The target was Dabb.

Target sequence: MIKHIVTWKLKEEAEGNTKVENAKKIKEILEALDGKIETLKAIEVGINFNDSTQAYDVVLYSEFDTVEGLNIYQNHPEHVKAGTFIKAVVTDRIVVDYEV

Starting minibinder sequence: QNNNRYLAVVRAAERGSLAGAYAYMIEAGIDYDSPRAKRLMDSFSSITQTAIDAARRAGSEEAFLESFRETARRELGMTDDQIDDSLDAMLFQN

A model of the two together, with the target as the first chain:
């Protein structure tokens, strides 16, 4: 099993929206991928309530059976559409991929 | 370390060539199931491979980027912004 974990820090304002509005849009867009990408076995997007200086704003948790399945997800046109919006509103991104 | 930096770009391009093609097709409003989309995906694959070969010959990430930009402009008429978006989708969405 492959777990793909991504955290983002968002711009204070972008795409005509506040950070809070954009965090909700990222959650909506990414969770809508569930059932659209066959290799995407689980997806959850969290909006961080912690306001410390170390806190990022949004987290993606996702699961795949294989690295190949993760690669199919990352190349999928529905994922590419989501990535276009996310890129427009984020300032920082950290990724951890691990196998269990 | 420096003699292996270009290998990270090569591996990312091999994994993400389709993402780069889809980024362009989404912006251009091209139907993914059309004959035009299939030819575009073939062109993107060829452009990406040419850039990989350039990176390997030079041992250089910069050679990848220069080759991709030049070929994408020439073969597909892509703007600099379209090229940047395709490269981002290809290389940096892991």
């Amino acid at each position: 099993m492959i777990k793909h974990i991504v955290t983002w820090k968002l711009k204070e304002e972008a795409e005509g929206n506040t950070k809070v509005e954009n965090a909700k849009k990222i959650k909506e867009i990414l969770e809508a991928l569930d059932g659209k990408i066959e290799t995407l076995k689980a997806i959850e997007v969290g909006i961080n309530f912690n306001d410390s200086t170390q806190a990022y704003d949004v987290v993606l948790y996702s699961e795949f059976d294989t690295v190949e399945g993760l690669n199919i997800y990352q190349n999928h046109p529905e994922h590419v559409k989501a990535g276009t919006f996310i890129k427009a509103v984020v300032t920082d991104r950290i990724v951890v991929d691990y196998e269990v | 370390q420096n003699n292996n930096r270009y290998l990270a770009v090569v591996r990312a391009a091999e994994r993400g060539s389709l993402a780069g093609a889809y980024a362009y097709m989404i912006e251009a409003g091209i139907d993914y199931d059309s004959p035009r989309a299939k030819r575009l995906m073939d062109s993107f694959s060829s452009i990406t491979q040419t850039a990989i070969d350039a990176a390997r010959r030079a041992g250089s990430e910069e050679a990848f980027l220069e080759s991709f930009r030049e070929t994408a402009r020439r073969e597909l008429g892509m703007t600099d912004d379209q090229i940047d978006d395709s490269l981002d989708a290809m290389l940096f969405q892991n």

Every structure and effect on binding described here is a computed prediction, presumably a reasonable guess, and none was measured.

## Gln93→Tyr

Gln93, in the binder's C-terminal tail, only grazed the target's Gln74 and Arg93. Swapping it for tyrosine was predicted to be harmless but no help, so the starting sequence remained the working design. Tyr93 rested against Dabb's Gly83 and made a backbone hydrogen bond to Arg93, contacts that apparently brought no net benefit.

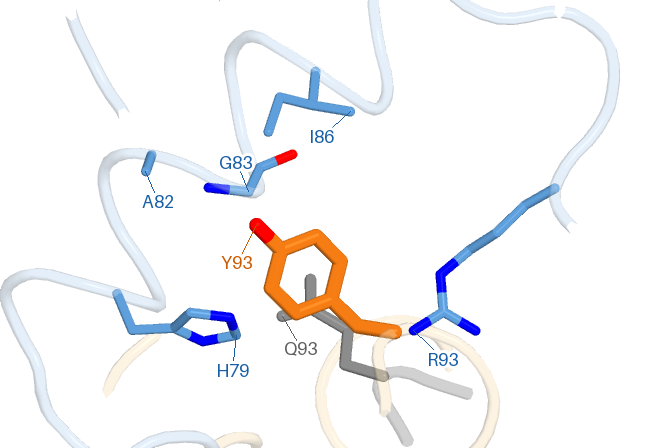
Gln93→Tyr, with the old side chain in gray, the new one in orange, and target residues including Gly83 and Arg93 in blue. Each close-up shows one of several predicted models, with close polar atoms joined by dashes; the discussion ignores those that don't recur across predictions.

## Ile26→Val

On the binder's first helix, Ile26 lay against the target's Val80 and Lys81. The valine variant ranked lower and was dropped. Val26 touched Lys81 and Thr84 but no longer Val80, while binder Tyr32 gained a hydrogen bond to Dabb's Glu78. Being one carbon smaller, valine probably covered this hydrophobic spot less well.

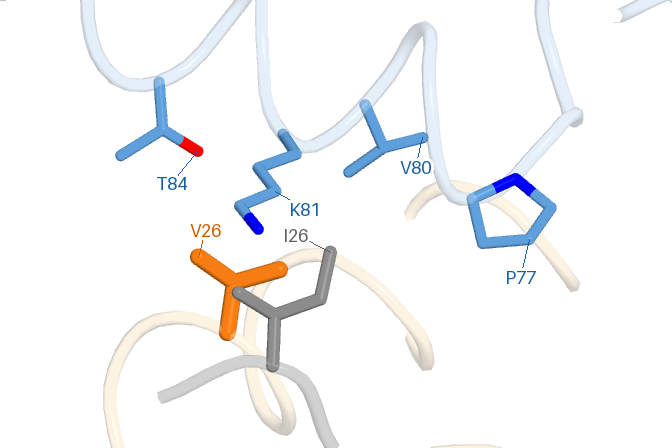
Ile26→Val beside the target's Val80, Lys81 and Thr84.

## Gly16→Arg + Gln93→Tyr

This variant paired the tail tyrosine with a swap at Gly16, a first-helix residue that brushed Dabb's Asn75. The ranking hardly moved, and neither swap was kept. Arg16 only skimmed the target's Gln74 and Asn75, seemingly finding no partner for its charge. Tyr93 leaned on Dabb's Arg93 and made a backbone hydrogen bond to it, and binder Asn94 added another to the target's His4.

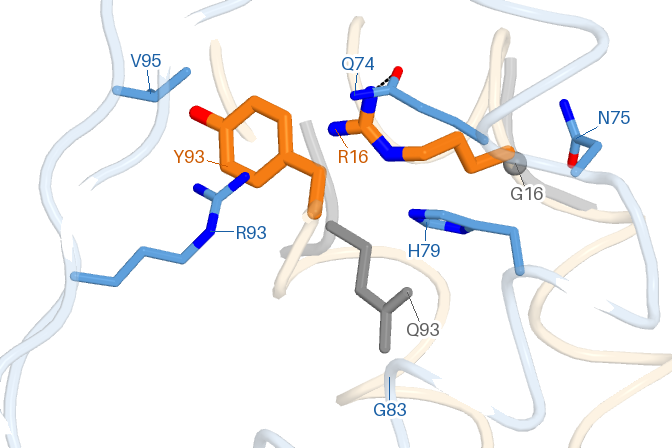
Gly16→Arg + Gln93→Tyr near the target's Gln74, Asn75 and Arg93.

## Ala19→Lys + Ala23→Gly

Both alanines belonged to the first helix. Ala19 nestled against Dabb's Asn75 and made a backbone hydrogen bond to it, while Ala23 just reached Val80. The variant ranked far lower and was discarded. It had no reliable bound pose from which to read contacts. Lysine may have been too bulky, or glycine may have loosened the helix.

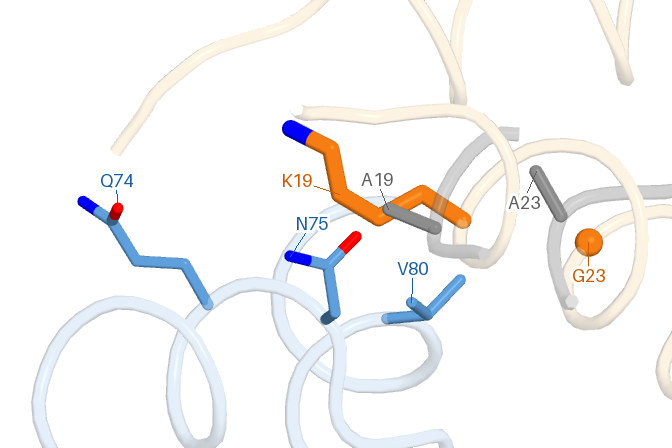
Ala19→Lys + Ala23→Gly with the target's Gln74, Asn75 and Val80.

## Met41→Ile + Ser45→Asp

Met41 and Ser45, on the binder's second helix, had no consistent contact with Dabb. Together the swaps were predicted to be helpful, and both entered the working design. Neither new residue engaged the target, so their contacts did not explain the gain. An effect on the binder's own fold was possible, from either swap or both.

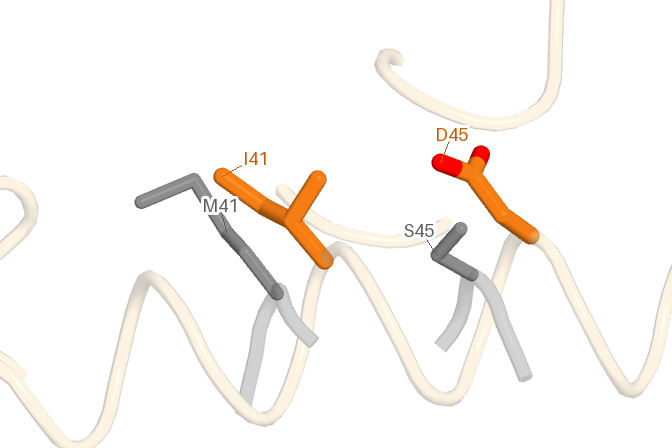
Met41→Ile + Ser45→Asp, with no target residue near enough to draw.

## Ala19→Pro + Gln93→Leu

Ala19 still held Dabb's Asn75. In the updated working design, Gln93 lay against the target's Gln74, hydrogen-bonded to that residue's backbone and made a backbone hydrogen bond to Arg93. Replacing both was predicted to be very harmful, and the pair was rejected. Pro19 touched Asn75 and Val80 and Leu93 moved to Lys87, but those hydrogen bonds disappeared. That loss, or proline distorting the helix, could have been responsible.

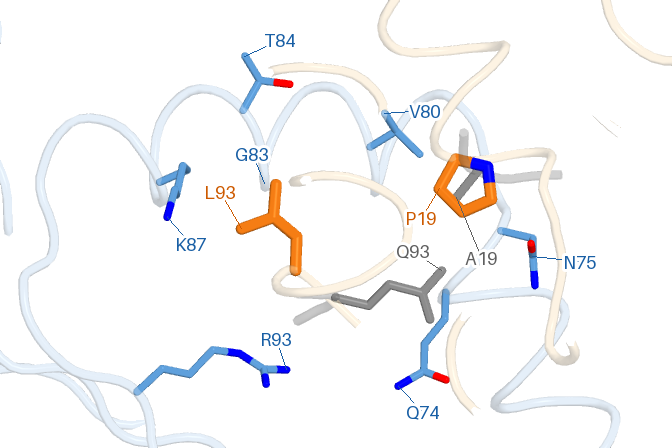
Ala19→Pro + Gln93→Leu among target residues including Asn75, Val80 and Lys87.

## Ser17→Pro + Gln93→Tyr

Ser17, in the first helix, made glancing contact with Dabb's Asn75, while Gln93 bridged its Gln74 and Arg93. This combination ranked lower and was set aside. Pro17 had no lasting target contact. Tyr93 met Dabb's His4, Gln74 and Val95, keeping the backbone bond to Arg93 but losing the bond to Gln74. A proline within a helix was a plausible culprit, though the tyrosine had been harmless only in an earlier background.

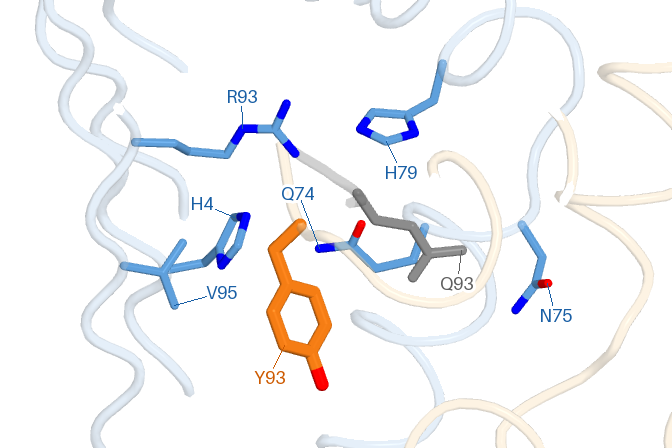
The Gln93→Tyr swap near the target's His4, Gln74, Arg93 and Val95.

## Ser86→Tyr

Ser86 sat on the binder's fourth helix without steadily touching Dabb. Tyrosine lowered the ranking, so serine stayed. The ring found no target partner either, although binder Asn94 gained a backbone hydrogen bond to Dabb's His4 and contact with His79. These contacts left the decline unexplained.

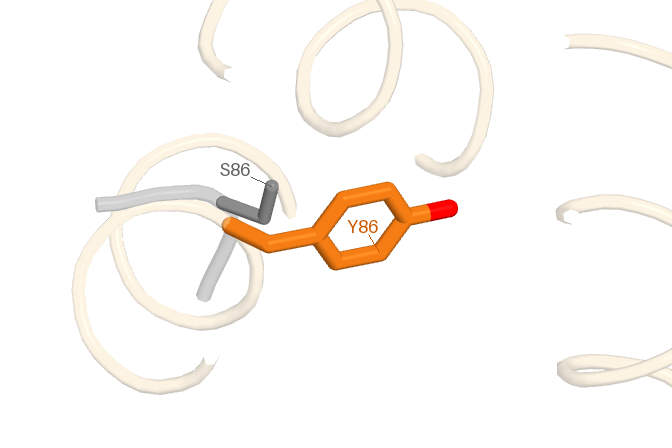
Ser86→Tyr, with no target residue within drawing distance.

## Gln93→Pro

Here Gln93, with its hydrogen bonds to Dabb's Gln74 and Arg93, was replaced on its own. The variant ranked higher and became the working design. Pro93 stayed against Gln74 without either bond, and binder Tyr32 picked up a hydrogen bond to the target's Glu78. Proline restricts backbone motion, so it may have held the tail in a shape that suited this surface.

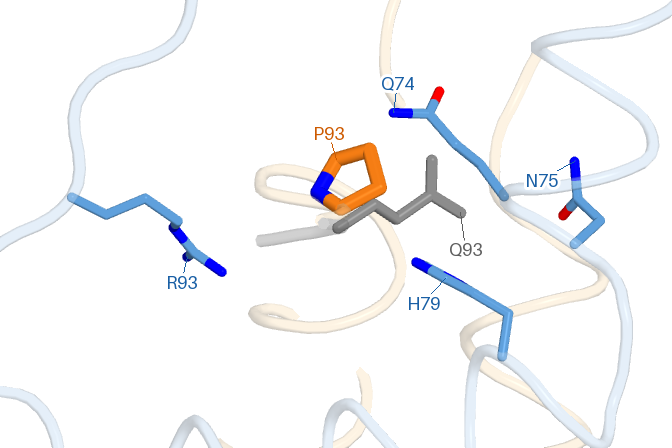
Gln93→Pro with the target's Gln74, Asn75, His79 and Arg93.

## Tyr32→Leu

From the loop after the first helix, Tyr32 contacted Dabb's Pro77 and hydrogen-bonded to Glu78. Leucine was predicted to be helpful and was carried forward. It kept only the Pro77 contact, suggesting that the hydrogen bond was dispensable and that a smaller nonpolar side chain suited the proline ring.

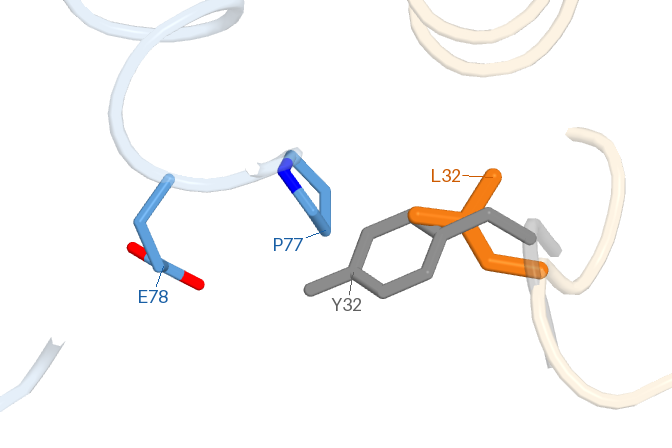
Tyr32→Leu beside the target's Pro77 and Glu78.

## Tyr6→Arg + Pro93→Tyr

Tyr6, early in the first helix, had no regular target contact, while Pro93 rested on Dabb's Gln74. The double swap fell far below the working design and was not kept. Arg6 remained off the interface, and Tyr93 touched the target's His4, Gln74 and Val95. Binder Phe92 also settled against Dabb's Arg93, and Asn94 made a backbone hydrogen bond to its Tyr73. Losing proline's stiffness or disturbing the fold around position 6 may have outweighed these additions.

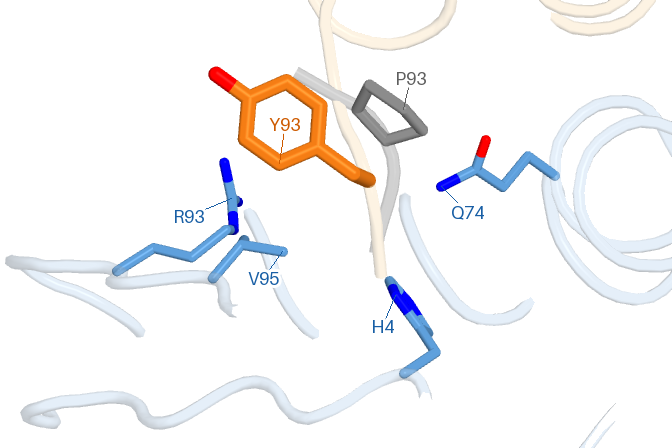
The Pro93→Tyr swap with the target's His4, Gln74, Arg93 and Val95.

## Phe92→Arg

In the tail, Phe92 lightly touched Dabb's Arg93. Arginine was predicted to be harmful and was rejected. Arg92 made no stable contact, and binder Asn94 lost its hold on the target's Trp8 and Gln74, bonding instead to the Gly83 backbone. Binder Asp88 did gain a salt bridge to Dabb's Lys87. A positive charge near the target's own arginine may have displaced the tail.

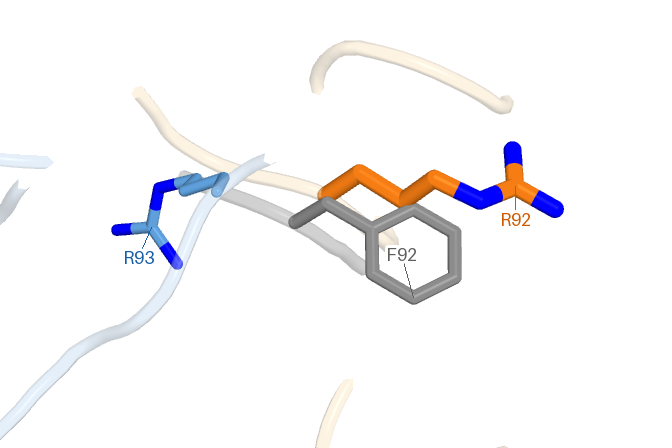
Phe92→Arg next to the target's Arg93.

## Tyr22→Ala + Asn94→Ile

Tyr22, on the first helix, covered Dabb's Pro77 and Val80. The binder's terminal Asn94 made backbone hydrogen bonds to the target's His4, Gln74 and His79, bonded also to Trp8 and Arg93, and fitted against Trp8 and Ile86. The variant ranked much lower, leaving the working design unchanged.

Ala22 reached only Pro77. Ile94 lay among Dabb's His79, Gly83, Ile86 and Lys87, with a backbone bond to Arg93 replacing the polar network. Lys87 traded its salt bridge with binder Asp85 for one with Asp88 and gained backbone bonds from Asp88 and Phe92. The missing ring, the lost network or both likely did the damage.

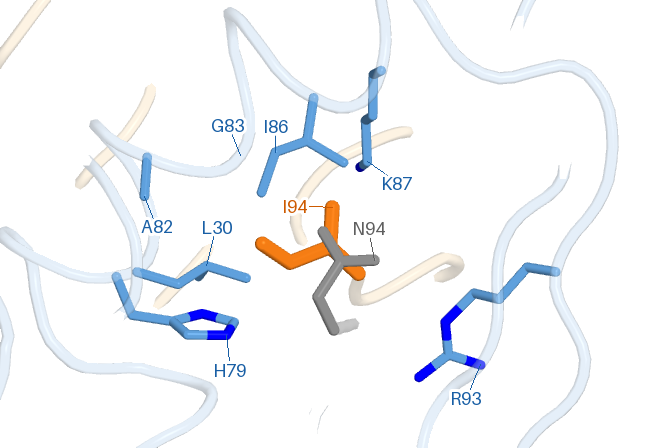
The Asn94→Ile swap among target residues including His79, Gly83, Ile86 and Lys87.

## Gly16→Tyr + Asp88→Gln

Gly16 scarcely reached Dabb's Asn75, and Asp88, on the fourth helix, lay against its Lys87. The pair was predicted to be strongly harmful and was dropped. Tyr16 hydrogen-bonded to the target's Asn71 and touched both it and Gln74, while Gln88 stayed on Lys87. Binder Asn94 gained contact with His79 but lost its hydrogen bonds to Trp8 and Arg93. That disruption, or removing a negative charge beside Lys87, may have caused the fall.

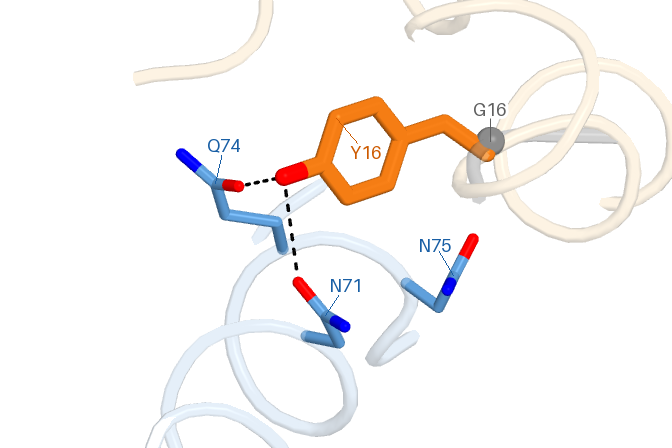
The Gly16→Tyr swap near the target's Asn71, Gln74 and Asn75.

## Leu18→Ile

Leu18, in the first helix, pressed against Dabb's Asn75. Its isomer ranked lower, so leucine was retained. Ile18 touched the same residue, and the contacts offered no explanation. Isoleucine branches closer to the backbone, which may have suited the helix less well.

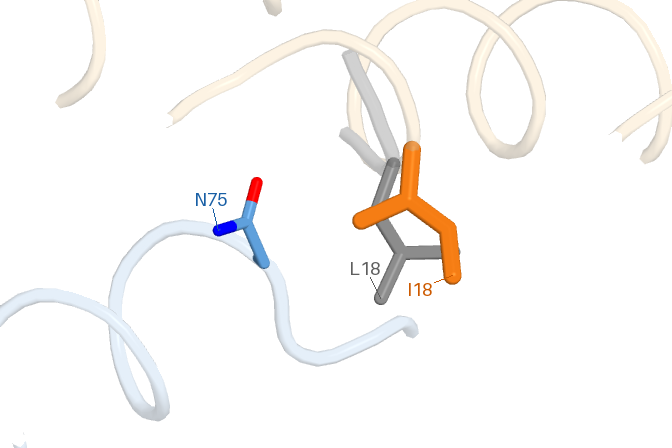
Leu18→Ile beside the target's Asn75.

## Tyr22→Arg

This swap replaced the binder's aromatic ring over Dabb's Pro77 and Val80. The ranking dropped sharply, and tyrosine stayed. No dependable bound pose emerged for the variant. A flexible, charged side chain was probably a poor substitute for a broad ring on this nonpolar patch.

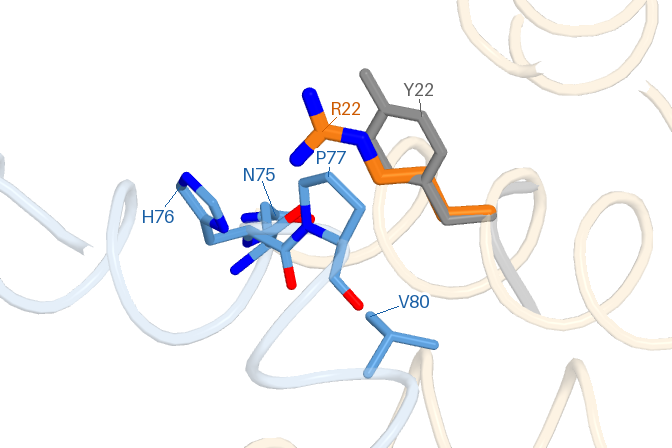
Tyr22→Arg laid onto the earlier design's pose, with the target's Asn75, His76, Pro77 and Val80.

## What Dabb wants from a binder

The best design carried Met41→Ile + Ser45→Asp + Gln93→Pro + Tyr32→Leu. It ranked far above the start, with a confidently predicted interface.

Final sequence: QNNNRYLAVVRAAERGSLAGAYAYMIEAGIDLDSPRAKRLIDSFDSITQTAIDAARRAGSEEAFLESFRETARRELGMTDDQIDDSLDAMLFPN

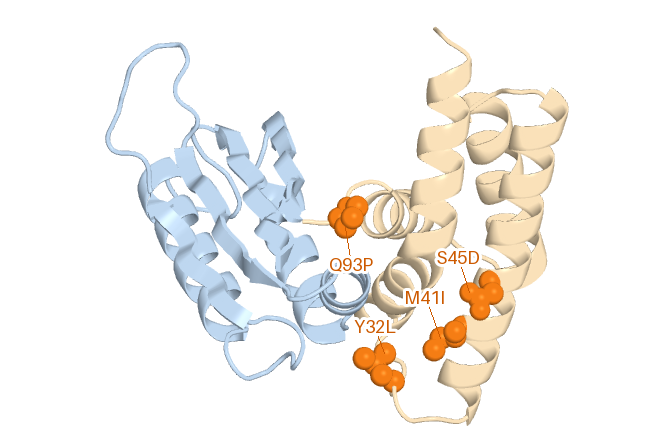
The final complex, with Dabb in pale blue, the binder in pale orange and side chains that differ from the start as orange spheres.

The predictions favored a first helix fitted closely around Dabb's Asn75, with backbone hydrogen bonds from Arg15 and Ala19 and packing from Leu18 and the small Ala19. Next to it, they favored hydrophobic cover for the target's Pro77, Val80 and Lys81: an aromatic ring at binder position 22, isoleucine over valine at 26 and leucine over tyrosine at 32.

Toward the binder's C-terminus, the preferred design placed acidic Asp85 and Asp88 beside Dabb's Lys87 and kept Phe92. A rigid Pro93 rested on the target's Gln74, and a polar Asn94 bonded to its His4, Trp8, Gln74, His79 and Arg93. Away from the interface, Ile41 and Asp45 were favored as a pair.

The predictions argued against arginine at binder positions 22 and 92, isoleucine at 18 and tyrosine at 86. Prolines in the first helix, bulk at 19 and a nonpolar residue at 94 also looked risky, although each appeared only alongside another swap. Extra contacts alone were a poor guide to predicted binding, since both helpful single swaps left the changed residue with fewer target partners.